The target is a thermonuclease family protein.

Target sequence: MAKVDRVVDGDTAKVFVNGQDEYVRYIGIDTPESVKEGAPVECYGKEASRYNEQLLARNPQVRLVFDREKRDQYGRLLAYVYSGPILLQSELLRGGYATTLEIPPNTSKADQFAELESEAREAGRGLWSAC

Starting nanobody, numbered sequentially along the chain: DVQLQESGGGLVQAGGSLRLSCAASGSTLSDYRVGWWRQAPGKEREFVARIRRGFPPYLADSVKGRFTISIDSAENTLALQMNRLKPEDTAVYYCFAKRLNEYWGQGTQVTVSS

A model of the two together, with the target as the first chain:
């Protein structure tokens, strides 16, 4: 449904969809900042960005599933991002590359994401041990 | 939405200290990535410090060891303790909060005289 052009950071990608370039912000998660102009890179931010790239490397064709609000104040699409059977948010959380970020009304997967975050934290994965 | 109001700025001699405060209303600051940026006349806005609940604070190299950032969850305020101030710290200091969207305060002036 959409072709990933490039990863921007761990929770954002540029895609081509319906003949247009769009930025997609992954619903429900927050990865450490890796590209904020004028600010230092956050602990594990580059790792999260690289892992997002790795998840997409095999299949850059993604399905965007929207929740209640489709765009943020910057005009980015807000979506759950599927690469084949893989939900990117789930893999980023499970690996310790992200924390949950639940912003109403886009909270359809909040319980699922909280469980994955808790699992990663208890196991000391990624940012949970390195930071 | 969150509304942010800075206070605590002023004139201070080099080597002195100031404590900036950012009071928040409309939302709980502990749920945000929060911090301070500053802008000197004729310069671009510059990162100073940020903090997120559950993680160590991040400070710009130019202020490490001199500034401390903290959140008071009970008062819903963000603080910046500024010690050993230098003339180059002179700027308008802005409180910043981000979840999905970014929110900024109006700024408070800090002037450090030599």
């Amino acid at each position: 449904m959409a072709k990933v052009d490039r990863v921007v950071d761990g929770d954002t990608a540029k895609v081509f969809v319906n003949g247009q370039d769009e930025y997609v912000r992954y619903i429900g998660i927050d990865t450490p900042e890796s590209v904020k102009e004028g600010a230092p890179v956050e602990c594990y931010g580059k790792e999260a960005s690289r892992y997002n790239e790795q998840l997409l490397a095999r299949n850059p064709q993604v399905r965007l599933v929207f929740d209640r609000e489709k765009r943020d104040q910057y005009g980015r699409l807000l979506a759950y991002v599927y690469s084949g059977p893989i939900l990117l948010q789930s893999e980023l959380l499970r690996g310790g590359y992200a924390t949950t970020l639940e912003i109403p009304p886009n909270t359809s997967k909040a319980d699922q994401f909280a469980e994955l975050e808790s699992e990663a934290r208890e196991a000391g994965r990624g940012l949970w041990s390195a930071c | 939405d969150v509304q942010l109001q800075e206070s605590g700025g002023g004139l201070v001699q080099a080597g002195g200290s100031l404590r900036l405060s950012c009071a928040a209303s409309g939302s709980t600051l502990s749920d945000y990535r929060v911090g301070w940026w500053r802008q000197a006349p004729g310069k671009e806005r510059e990162f100073v410090a940020r903090i997120r609940r559950g993680f160590p604070p991040y400070l710009a190299d130019s202020v490490k060891g001199r500034f401390t950032i903290s959140i008071d969850s009970a008062e819903n305020t963000l603080a910046l303790q500024m010690n050993r101030l230098k003339p180059e710290d002179t700027a308008v200091y802005y409180c910043f909060a981000k979840r999905l969207n970014e929110y900024w305060g109006q700024g408070t002036q800090v002037t450090v005289s030599s």

All structures and binding effects described here are computed predictions rather than measurements.

What happens with R52I, R99K and L100F together? In the binder's CDR2, R52 forms a salt bridge with target D30 and a hydrogen bond with T99. In CDR3, R99 rests against target L101 and I103, and L100 against R25, D72, L78 and I103.

Result: This candidate badly underperforms the starting design in silico and has no reliable docked position. Isoleucine cannot reproduce R52's polar bonds, which may matter, but any of the mutations could contribute. The starting design remains the incumbent.

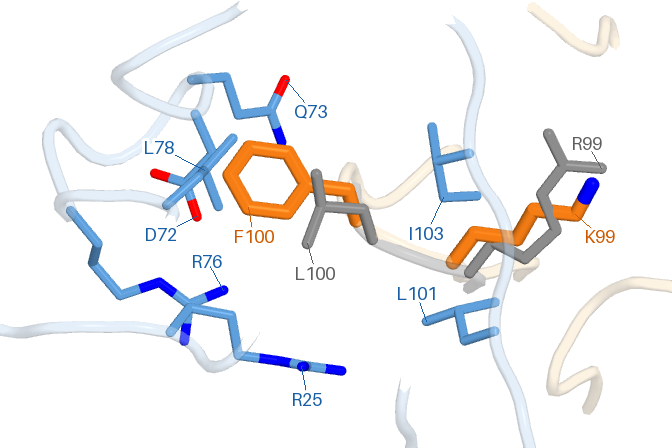
L100F and R99K are overlaid on the earlier pose near target R25, L101 and I103, with old side chains gray, new ones orange and target residues blue. The close-ups each come from a single predicted structure, whose polar contacts are dashed; some don't hold up in repeat predictions, and the text doesn't count them.

How does R99Y fare alone, replacing the CDR3 arginine that lies against target L101 and I103?

Result: It is predicted to impair binding severely and is dropped. The complex is too uncertain for its contacts to explain why.

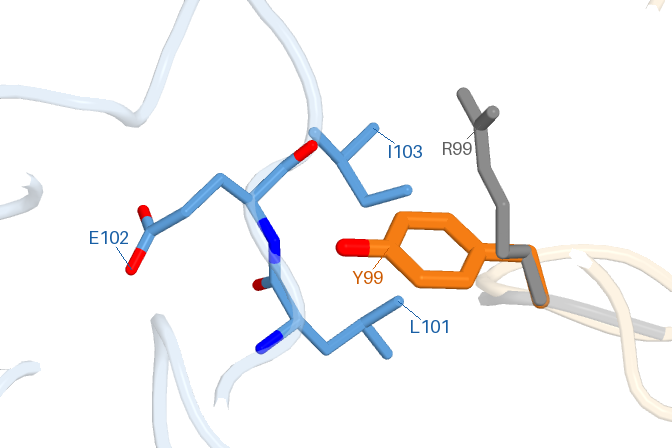
R99Y is overlaid on the earlier pose beside target L101, E102 and I103.

What is the effect of V34A in CDR1 and P57T in CDR2, where neither original residue consistently touches the target?

Result: The pair is expected to help, and the candidate becomes the incumbent. Neither new residue makes lasting contact, but binder R52 gains a salt bridge to target E42, while framework W37 loses touch with target A39. The benefit may be indirect, through loop shape or flexibility.

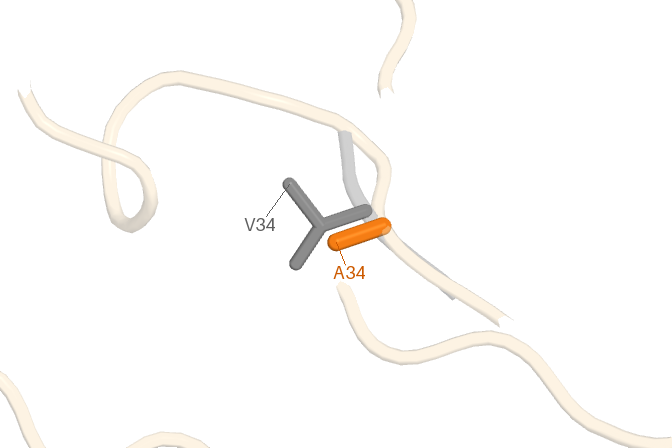
V34A is shown with no target residue near enough to draw.

What follows from R52S and Y58F in CDR2? R52 pairs with target D30 and E42 and hydrogen-bonds to T99. Y58 lies against target P40 and E42 and hydrogen-bonds to the C43 backbone.

Result: These mutations are expected to hurt greatly, and neither is kept. No dependable binding arrangement emerges, plausibly because a positive charge and a bonding hydroxyl disappear together.

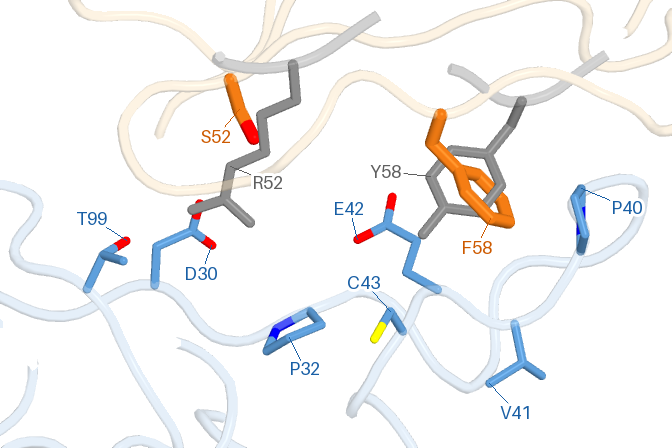
Y58F and R52S appear with target D30, P40, E42, C43 and T99.

How do P56W, R99Y and L100W compare with the incumbent? P56 in CDR2 has no stable contact. In CDR3, R99 touches target L101 and I103 and hydrogen-bonds to the backbone of target E102, while L100 touches target R25 and L78.

Result: The candidate outperforms the incumbent in silico and replaces it. W56 reaches target T99, L127, W128 and C131, W100 covers R25, D72, L101 and I103, and Y99 preserves the arginine's contacts. Binder R52 trades its E42 salt bridge for contacts with target P32 and the D30 backbone, and binder R53 gains a hydrogen bond to T99. Binder K98 and N101 lose a salt bridge to target E33 and packing against Q73, respectively. The tryptophans probably bury more nonpolar surface, though neither is tested alone. R99Y, unfavorable earlier, is either tolerated or outweighed here.

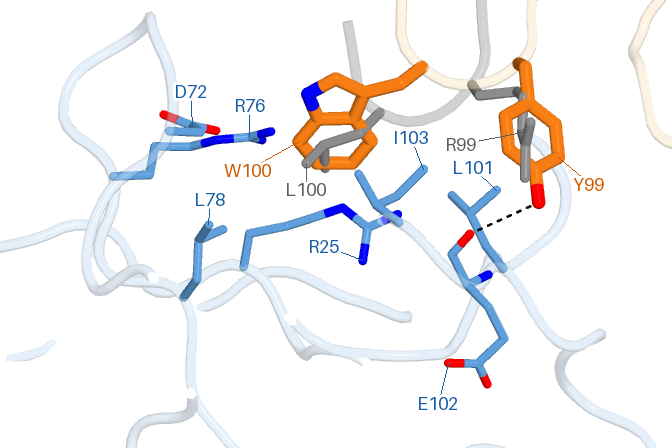
L100W and R99Y are shown among target R25, D72, L101, E102 and I103.

What about T28S, R52I and W100L? T28 in CDR1 makes no persistent contact, R52 engages target D30, P32 and T99, and W100 spans target R25, D72, L101 and I103.

Result: The combination is predicted to impair binding sharply, so the incumbent stays. The binder cannot be placed with confidence. Losing the arginine's bonds and the broad indole surface could both contribute.

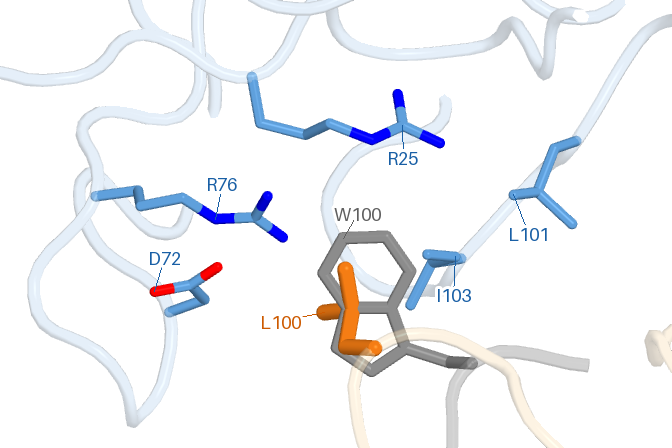
W100L appears beside target R25, D72, L101 and I103.

How does CDR2 respond to R50V and Y58H? R50 forms a salt bridge with target E42 and a hydrogen bond to the P40 backbone. Y58 leans on target E42 and bonds to the C43 backbone.

Result: In silico, this candidate underperforms by a wide margin and is discarded. V50 only grazes E42, H58 touches P40 without bonding to C43, and framework F47 loses target A39. The shorter side chains seem unable to hold this target loop.

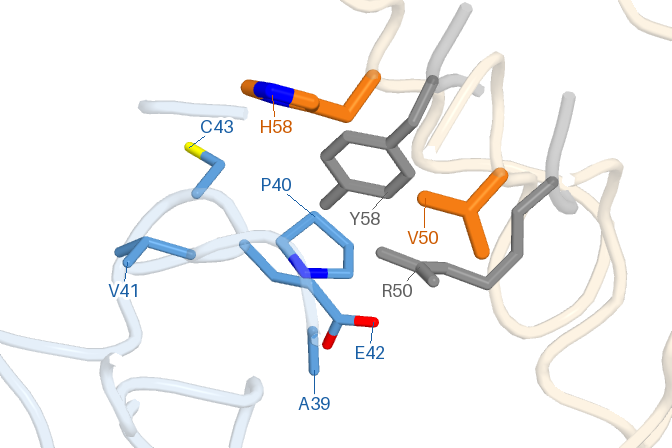
Y58H and R50V are shown along the target loop from A39 to C43.

What do R53Q and W56F do? In CDR2, R53 hydrogen-bonds to target T99 and pairs with E117, while W56 sits against target T99, L127, W128 and C131.

Result: Together they are expected to hurt substantially and are not retained. With no trustworthy complex, the reason is tentative: glutamine lacks the charge for a salt bridge, and phenylalanine offers less surface than tryptophan.

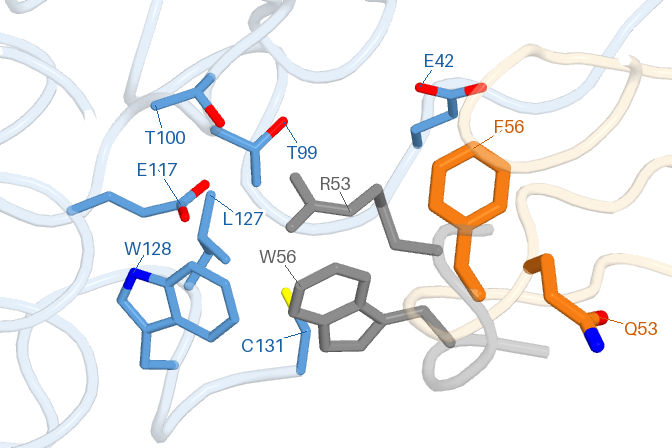
W56F and R53Q appear with target T99, E117, L127, W128 and C131.

Where do F55Y and Y99D lead? F55 in CDR2 now just brushes target R121. Y99 in CDR3 contacts target L101, I103 and the backbone between them.

Result: The candidate greatly underperforms in silico, leaving the incumbent in place. Y55 finds no regular partner, and D99 keeps only I103. Binder W100 loses target D72 and L101, and binder R33 its salt bridge to E33, although binder R52, N101 and E102 gain contacts. A short, negatively charged aspartate probably suits the nonpolar patch poorly, but its effect is not isolated.

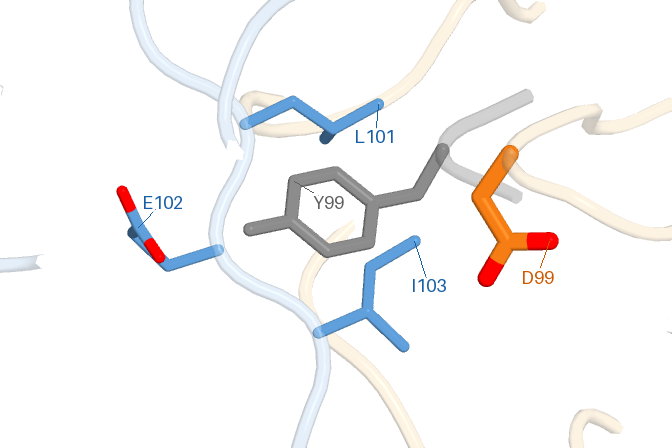
Y99D is shown next to target L101, E102 and I103.

What if R33H accompanies R52L? R33 in CDR1 forms salt bridges with target D30, E33 and E42 and bonds to the T31 backbone. R52 in CDR2 engages target D30, P32 and T99.

Result: The pair is predicted to impair binding heavily and is rejected, with no credible docking found. Removing two positive charges from an acidic patch is a likely cause, since histidine is mostly neutral and leucine nonpolar.

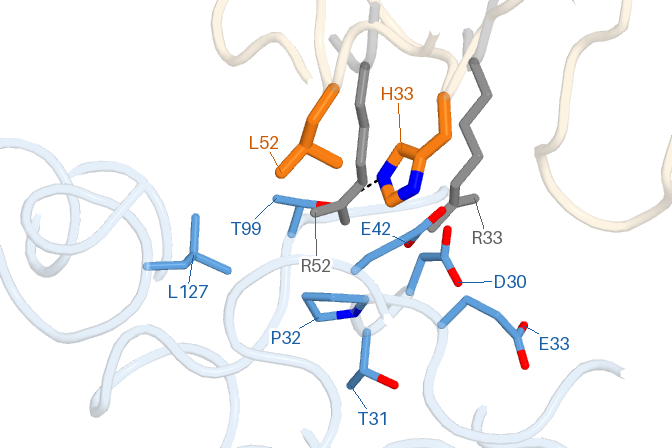
R33H and R52L appear near target D30, E33, E42 and T99.

How does R52N alone perform, putting a neutral amide where the binder's arginine meets target D30, P32 and T99?

Result: It underperforms in silico, so R52 stays. N52 hydrogen-bonds to target E42 instead of keeping those partners, and binder R33 loses its salt bridge to E33. Polarity alone apparently cannot replace arginine's reach and charge, consistent with the candidates carrying isoleucine, serine or leucine here.

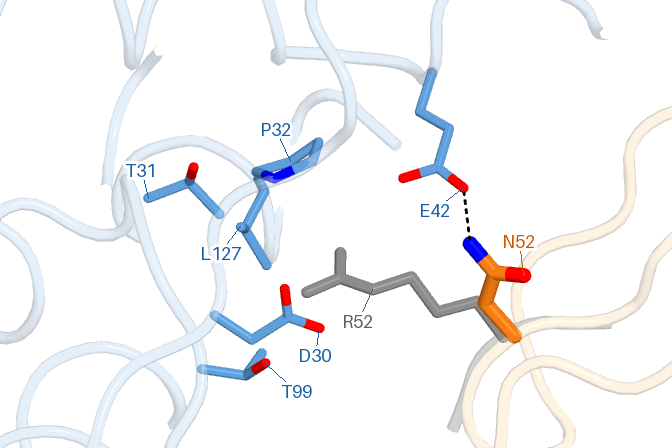
R52N is shown with target D30, P32, E42 and T99.

And Y58F by itself? The binder's tyrosine rests on target E42 and hydrogen-bonds to the C43 backbone.

Result: This mutation is expected to hurt severely and is not adopted. F58 makes only glancing contact with target P40. Because phenylalanine lacks just the hydroxyl, that group's bond probably holds the ring in place. The earlier histidine also misses this bond.

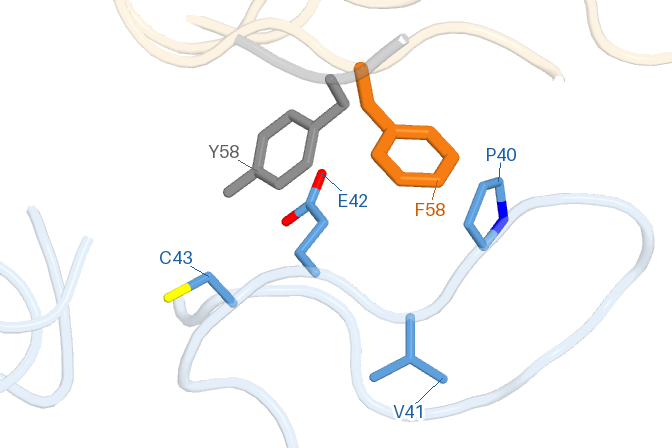
Y58F appears beside target P40, V41, E42 and C43.

What comes of Y99R and N101E in CDR3? Y99 lies against target L101 and I103 and bonds to the backbone of target E102, while N101 hydrogen-bonds to target Q73.

Result: The pair is predicted to improve binding and joins the incumbent. The restored R99 keeps L101 and the backbone bond, while E101 scarcely reaches Q73. These contacts do not explain the gain, and neither mutation can be credited separately.

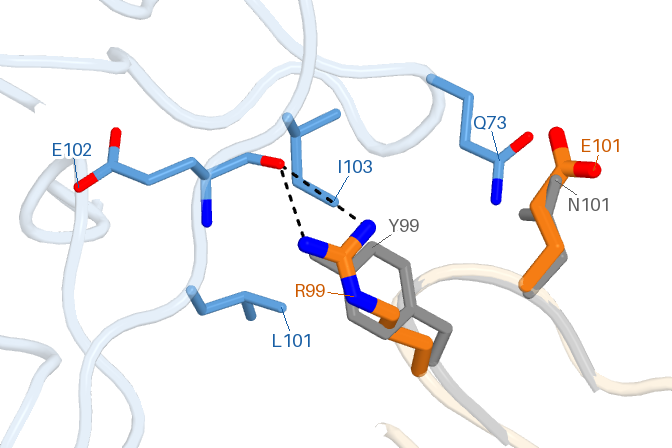
Y99R and N101E are shown with target Q73, L101, E102 and I103.

How do R53Y, W100R and E101R fare? R53 in CDR2 bonds to target T99, E117 and the T100 backbone. In CDR3, W100 covers target R25, D72, L78, L101 and I103, and E101 skims Q73.

Result: The candidate underperforms markedly in silico and is set aside, its placement on the target unresolved. Possible causes include a lost E117 salt bridge, lost aromatic packing and added positive charge near target R25.

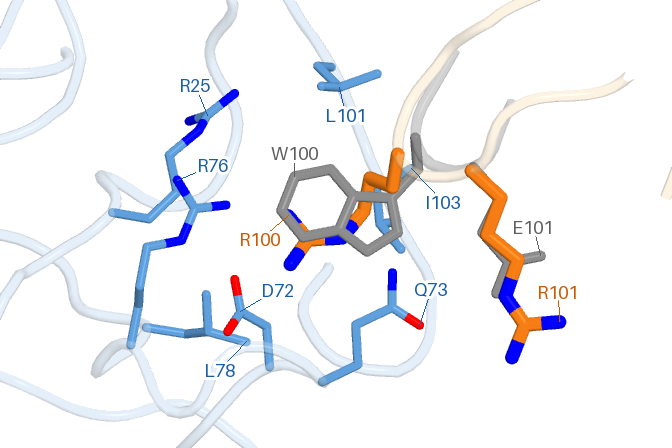
W100R and E101R are overlaid on the earlier pose near target R25, D72, Q73 and L78.

What does F55Q do in CDR2, where the phenylalanine now rests against target R121?

Result: It is expected to help, and this candidate becomes the incumbent. Q55 only lightly touches target W128, so direct contacts offer little explanation. With binder W56 covering the patch that F55 occupies in the starting design, a polar side chain may suit this peripheral position better than an aromatic one.

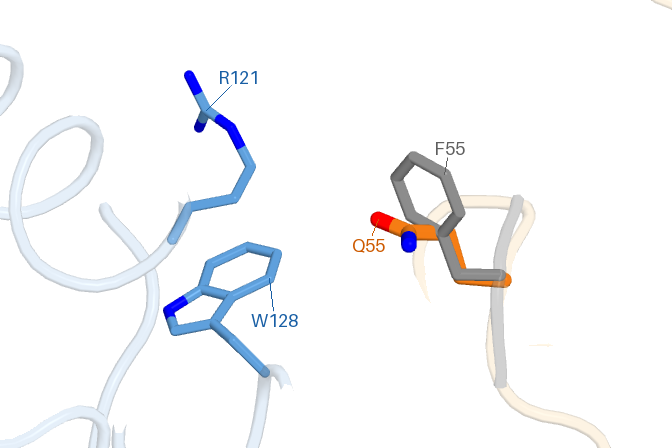
F55Q appears with target R121 and W128.

This last incumbent is the best design overall and far outperforms the starting nanobody in silico, with a confidently modelled interface. It carries V34A, F55Q, P56W, P57T, L100W and N101E.

Final sequence: DVQLQESGGGLVQAGGSLRLSCAASGSTLSDYRAGWWRQAPGKEREFVARIRRGQWTYLADSVKGRFTISIDSAENTLALQMNRLKPEDTAVYYCFAKRWEEYWGQGTQVTVSS

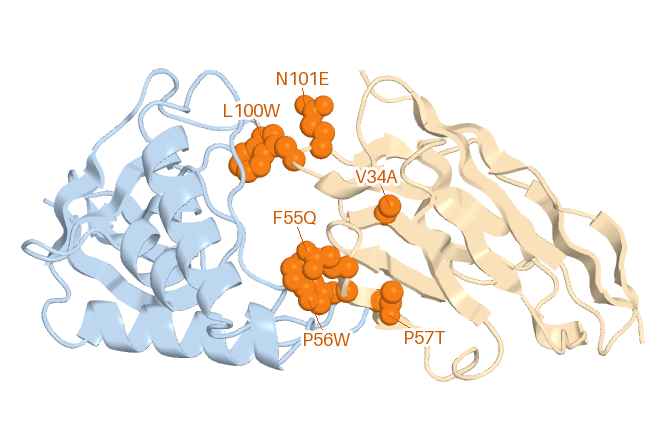
The final complex shows the target in pale blue and the binder in pale orange, with side chains that differ from the start as orange spheres.

The predictions favor a binder that meets this target's acidic residues with long, positive side chains: R33, R50 and R52 around target D30, E33 and E42, and R53 at target E117. They also favor tyrosine at binder position 58 for its bond to the C43 backbone. Single mutations support R52 and Y58 directly, whereas the case for R33, R50 and R53 rests on contacts and combined mutations.

Large aromatic residues supply much of the modelled packing, with W56 against target L127 and W128, W100 against target L78, L101 and I103, and framework W37 and F47 against target A39. Binder position 99 appears best left as arginine, since tyrosine depends on context and aspartate accompanies a large predicted loss. With W56 present, glutamine is preferred to phenylalanine at position 55. The predictions argue against neutralizing the arginines that form salt bridges, removing the Y58 hydroxyl or replacing the tryptophans at 56 and 100.